A methionine on a strand of the target, a PhnB-like domain-containing protein from Vibrionaceae, lies at the heart of the site considered here. Around it are two histidines and two loops that mix hydrophobic and acidic side chains. The binder is a helical minibinder of 69 residues. All structures and outcomes here are computed predictions, with nothing measured in a laboratory.

Target sequence: MSTLQPHVTFHGVCRDALGFYSQALNGEIKTLSTFNDSPVEFPDHLLSRVMHAEFASPEVRFFASDGLDDSLAQGSGDVAFHVSFEDEKRQNEVFMALSEMGQIVMPLDYTFWKVRFGMVTDKYGIRWMLSCPAEHAEI

Starting binder: SVLTAAAQEFAERLASDEALQKRLQREAKTRDELAAVLRGPEFRHYADKMNEDDFTEMWRLLQWFAERQ

Backbone model:
Amino acid sequence: MSTLQPHVTFHGVCRDALGFYSQALNGEIKTLSTFNDSPVEFPDHLLSRVMHAEFASPEVRFFASDGLDDSLAQGSGDVAFHVSFEDEKRQNEVFMALSEMGQIVMPLDYTFWKVRFGMVTDKYGIRWMLSCPAEHAEI
Amino acid sequence: SVLTAAAQEFAERLASDEALQKRLQREAKTRDELAAVLRGPEFRHYADKMNEDDFTEMWRLLQWFAERQ
């Protein structure tokens, strides 16, 4: 049975990006293979590149790779990762970390729908929507 | 011996999609069966640009994924 499996191509900077997300999300690289790990003879310039990696944190899981070239990354475009948190402190920490050298699109704040919400585009161009349930906050 | 660009692209897609790996492992039990599947409508945009060495290498890659599963 198939489910949606996010995959992000980081075009030559996959290890750096996963290091960033490991710190920002308190996560880890579950698996990682390079083109050199396979028995197939890839061109030399591909051998050290990440062919496939799996990242996991408490709230976030995705696959990642370097792709086949260093073309300019386009970021996530109109797609965003929406992450729900159970703890506002954790949400704040992740939001601030993802914001490092990125762009805050909507600062974390309380909404009238009993949700604390914010939006950020990180330094790799990935768009994030962070929400946390909240009692109706004092205005 | 070095993969064509089309084979490199297919290999990357295969590496990123475990469900595809498992499906092709079920559908093809030999190198020639894999080549036939790849020449079908779903994958012909890769296969039309691949040579016979490429098909052999894709078969080896598919077996390598199977061993890791």

## Step 1: position 64

What does W to E at position 64, in the binder's fifth helix, do? It is predicted to weaken binding. The tryptophan rests against target D37, S38, P39 and M51, a surface that glutamate probably covers poorly. The variant cannot be placed reliably.

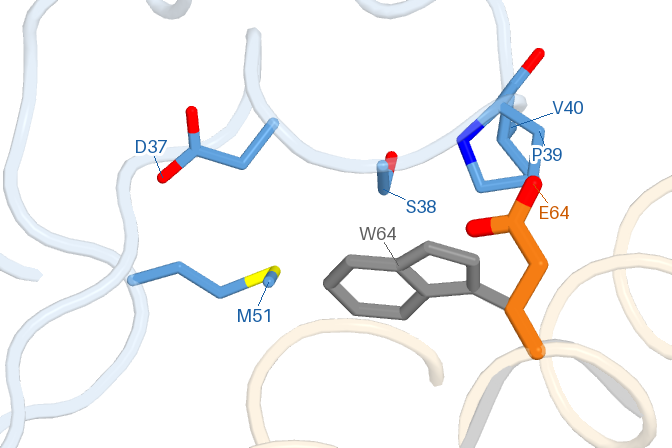
W to E at position 64, overlaid on the earlier pose, with the old side chain gray, the new orange, and target residues including P39 and M51 blue. These views use one predicted model apiece and draw its polar contacts as dashes; the discussion ignores those that don't recur across predictions.

## Step 2: position 16

How about S to N at position 16, in the first helix? Predicted binding strengthens greatly, and this becomes the working design. Serine only grazes target H7 and H52. The longer asparagine lies against both and hydrogen-bonds to H52 and the M51 backbone, plausibly anchoring the helix to the strand.

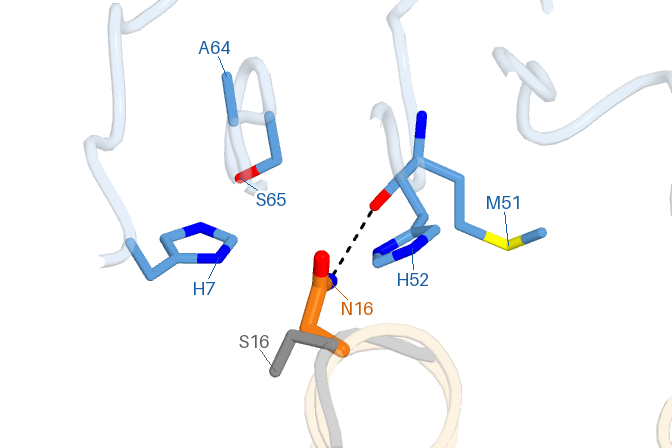
S to N at position 16, beside target H7, M51 and H52.

## Step 3: positions 9 and 16

What if E to L at position 9 accompanies N to Y at position 16? The pair is predicted to weaken binding sharply. Leucine keeps glutamate's contact with target L68. Tyrosine hydrogen-bonds to target S65 but gives up the bonds to M51 and H52, a possible cause that the pair cannot isolate.

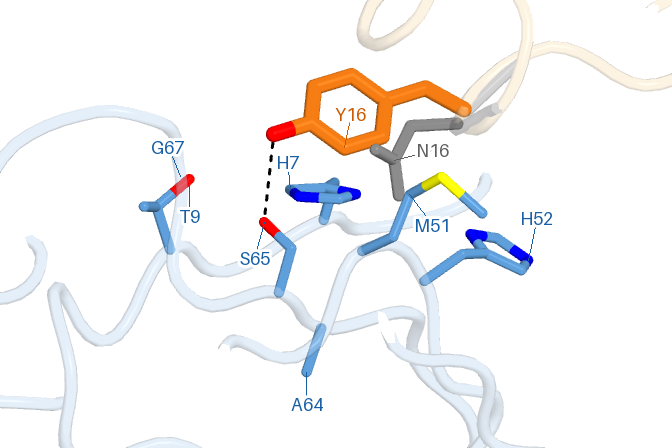
N to Y at position 16, near target H7, H52 and S65.

## Step 4: positions 16 and 60

How does N to S at position 16 fare with R to V at position 60? Modelled binding is far weaker, and the pose is uncertain. Both the asparagine and a fifth-helix arginine that hydrogen-bonds to the target's P39 backbone are gone, so either loss could contribute.

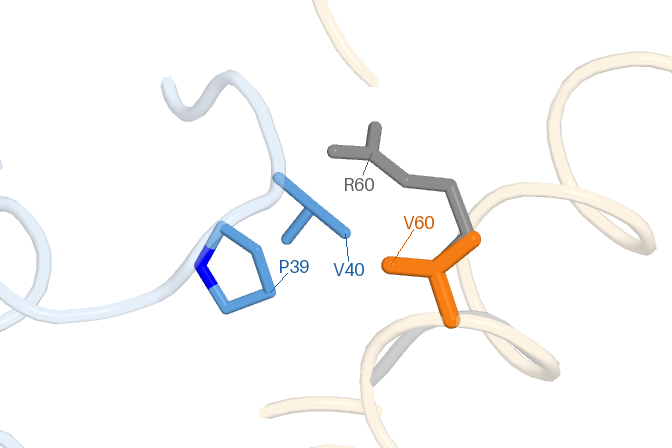
R to V at position 60, overlaid on the earlier pose by target P39 and V40.

## Step 5: position 16

What follows from N to L at position 16? Expected binding drops steeply. Leucine is close to asparagine in size, but its side chain cannot hydrogen-bond and touches only target H7. This suggests that the amide matters more than bulk.

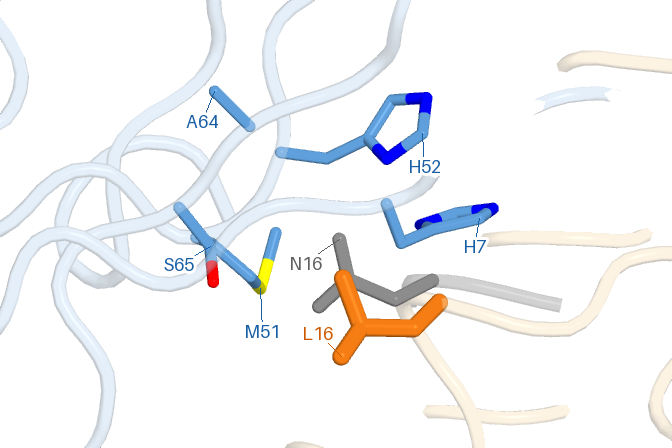
N to L at position 16, with target H7, M51 and H52.

## Step 6: positions 1 and 3

What about S to H at position 1 with L to Y at position 3, in the binder's opening loop? Together they are predicted to weaken binding greatly. The serine merely brushes target E41, while the leucine touches V40 and F42 and pairs backbones with E41. The variant has no dependable pose to show which mutation matters.

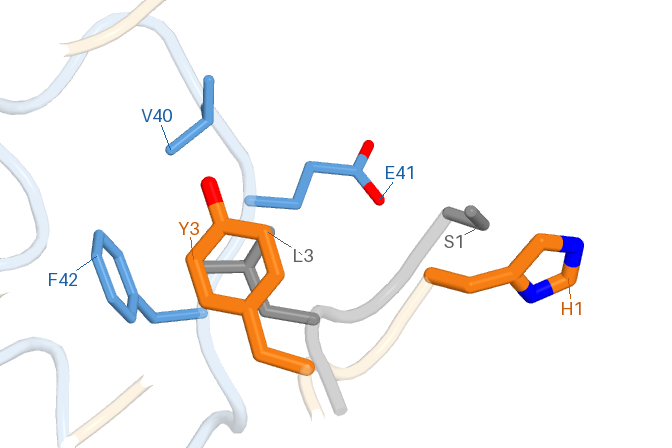
S to H at position 1 and L to Y at position 3, near target V40, E41 and F42.

## Step 7: positions 16 and 60

How do N to D at position 16 and R to D at position 60 play out? Predicted binding falls heavily, with no trustworthy pose. Aspartate lacks the hydrogen-bond donors of both old side chains, and added negative charge may suit this acidic site poorly.

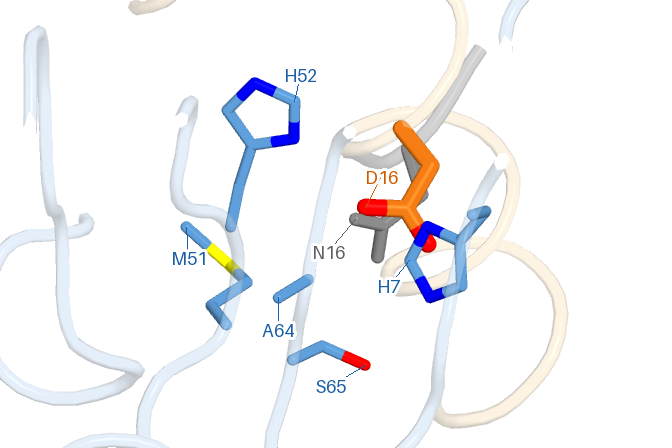
N to D at position 16, beside target H7, M51 and H52.

## Step 8: positions 5 and 12

What comes of A to R at position 5 with E to L at position 12? These first-helix mutations are predicted to strengthen binding, and both join the working design. Alanine has no lasting contact, whereas arginine reaches target L68 and forms a salt bridge with D69. Glutamate touches target F35 and L68, and leucine settles against M51, G67 and L68, a largely nonpolar patch. Either mutation could supply the gain.

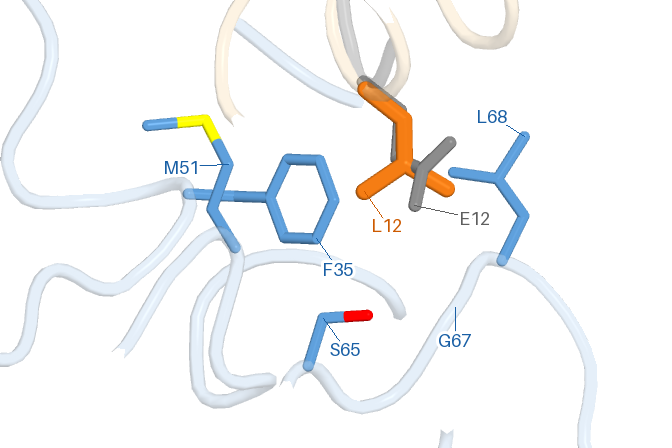
E to L at position 12, among target F35, M51, G67 and L68.

## Step 9: position 5

Where does R to G at position 5 lead? Computed binding weakens. The arginine's contacts with target L68 and D69 vanish, and flexible glycine may also loosen the helix.

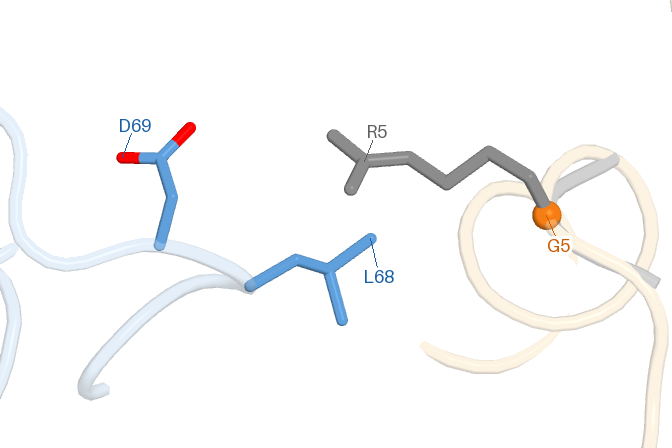
R to G at position 5, by target L68 and D69.

## Step 10: position 61

What is the effect of L to K at position 61, in the fifth helix? It is predicted to weaken binding severely. Leucine leans on target V40, and burying a charge there is probably costly, though the variant's pose is unresolved.

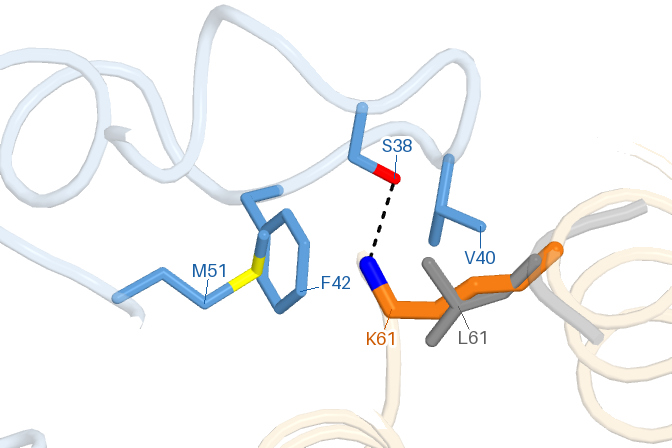
L to K at position 61, near target V40, F42 and M51.

## Step 11: position 9

How does E to Y at position 9 compare? Predicted binding declines. Both side chains touch target L68, so the contacts leave this result unexplained.

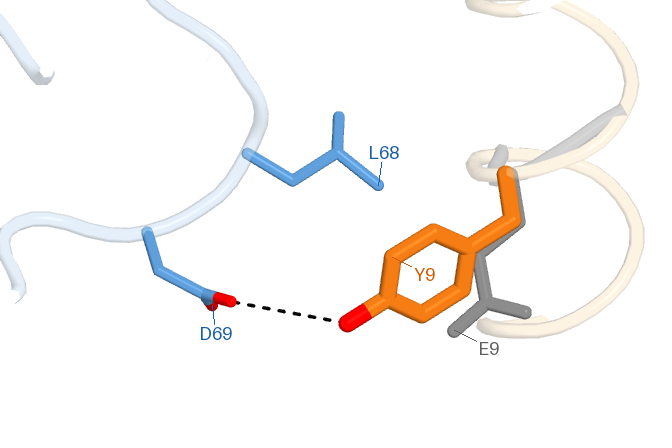
E to Y at position 9, with target L68 and D69.

## Step 12: position 12

And L to T at position 12? This is predicted to weaken binding. Leucine covers target M51, G67 and L68, while threonine only skims F35 and L68, apparently too short to fill the space.

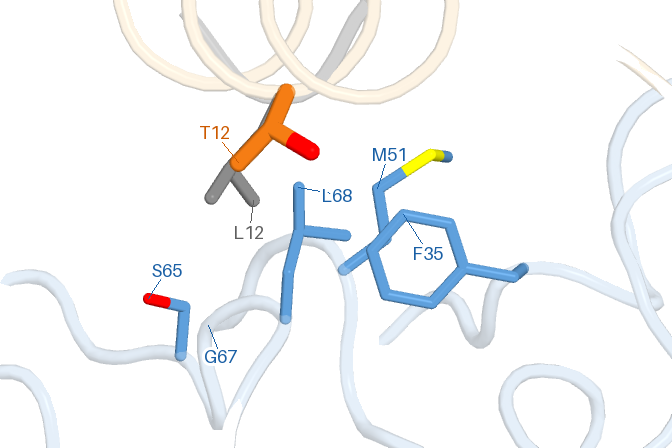
L to T at position 12, among target F35, M51 and L68.

## Step 13: position 64

What happens with W to Q at position 64? Modelled binding becomes much weaker. Glutamine keeps target P39 but loses D37, S38 and M51, presumably for want of a broad ring.

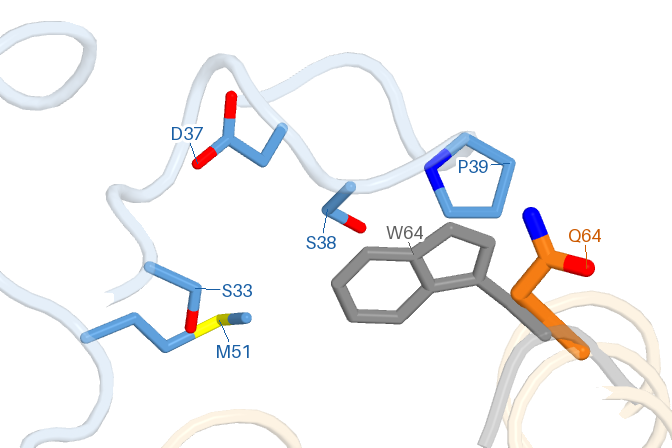
W to Q at position 64, beside target D37, S38, P39 and M51.

## Step 14: position 64

What about W to N at position 64? A large loss of binding is predicted. Of tryptophan's partners, asparagine retains only target P39, and binder L3 and L61 also leave target V40.

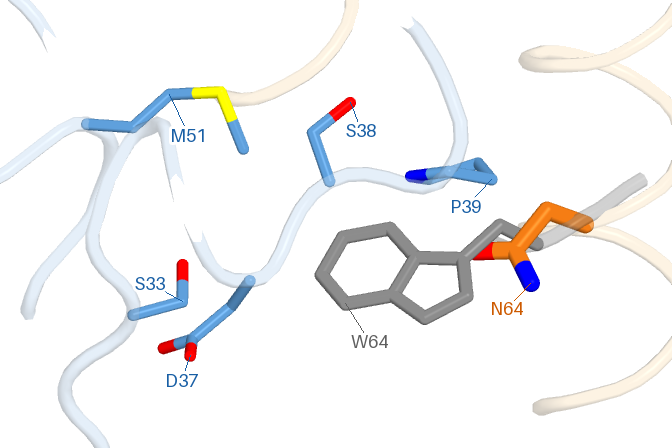
W to N at position 64, near target P39 and M51.

## Step 15: position 57

What does E to Q at position 57, in the fifth helix, bring? It is predicted to strengthen binding and enters the working design. Glutamine keeps the contact with target V40 and adds a hydrogen bond to the E41 backbone. The backbones of binder S1 and V2 also gain bonds to target E41. Replacing a negative charge with an amide likely suits this acidic loop.

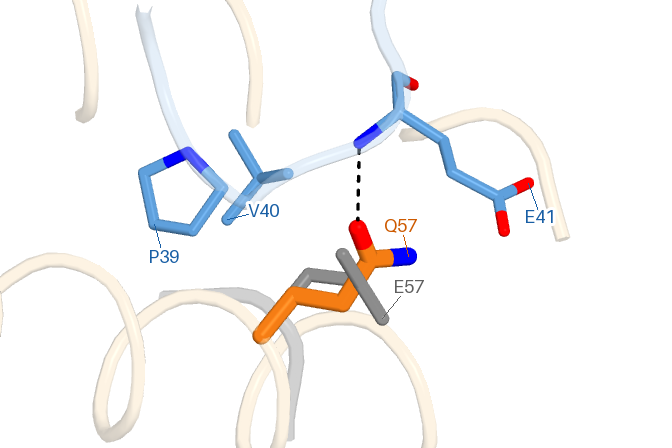
E to Q at position 57, with target P39, V40 and E41.

## Step 16: position 5

How does R to V at position 5 fare? Predicted binding holds about level, and arginine stays. Valine keeps no regular contact with the target, so the salt bridge to its D69 appears dispensable.

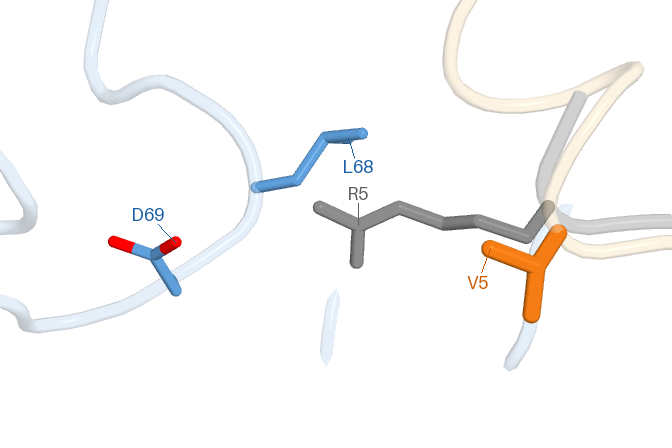
R to V at position 5, by target L68 and D69.

## Step 17: position 5

And R to Y at position 5? Expected binding is essentially unchanged, so the mutation is not kept. Tyrosine preserves the contact with target L68 without the salt bridge.

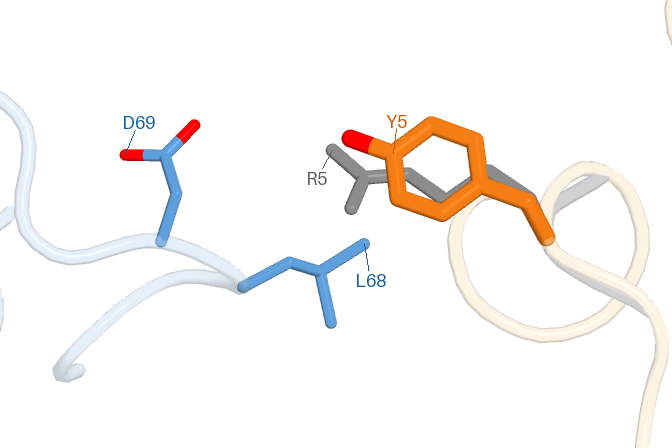
R to Y at position 5, near target L68 and D69.

## Step 18: position 64

What results from W to M at position 64? It is predicted to weaken binding. Methionine reaches only target P39, suggesting that a hydrophobic chain cannot stand in for tryptophan's wide, flat ring.

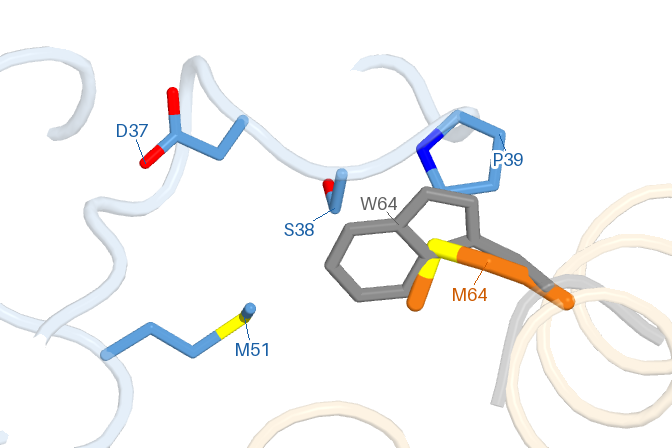
W to M at position 64, with target D37, S38, P39 and M51.

## Step 19: position 5

How about R to K at position 5? Computed binding is much the same, and arginine remains. Lysine keeps the charge but holds neither target L68 nor D69. Since valine also loses these contacts harmlessly, glycine's cost in the earlier working design may reflect helix stability.

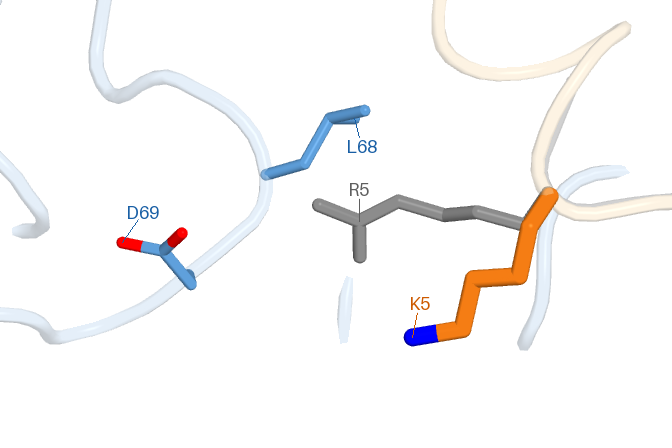
R to K at position 5, beside target L68 and D69.

## What this target wants

The best design carries A to R at position 5, E to L at position 12, S to N at position 16 and E to Q at position 57. Its interface is modelled with confidence, and it is predicted to bind far more strongly than the start.

Final binder: SVLTRAAQEFALRLANDEALQKRLQREAKTRDELAAVLRGPEFRHYADKMNEDDFTQMWRLLQWFAERQ

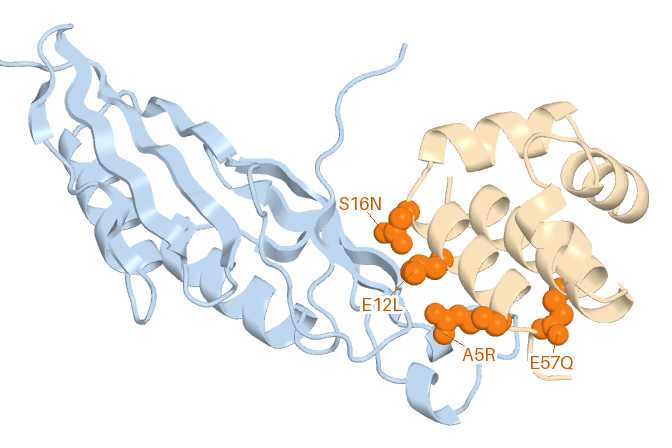
The final complex, with the target pale blue, the binder pale orange and side chains that differ from the start as orange spheres.

On the binder's first helix, the predictions favor asparagine at position 16, hydrogen-bonded to target H52 and the M51 backbone, over serine or leucine. They prefer leucine to threonine at position 12, against target F35, M51 and L68. Position 5 accepts varied side chains, but glycine there and tyrosine at position 9 are disfavored.

Along the target's stretch from D37 to P43, they favor a broad tryptophan at binder position 64, a nonpolar leucine at 61 and a neutral amide at 57. Binder S1, L3 and R60 seem worth keeping, though they are tested only in paired mutations. On this side, the predictions argue most clearly against a smaller side chain at position 64 or a lysine at 61.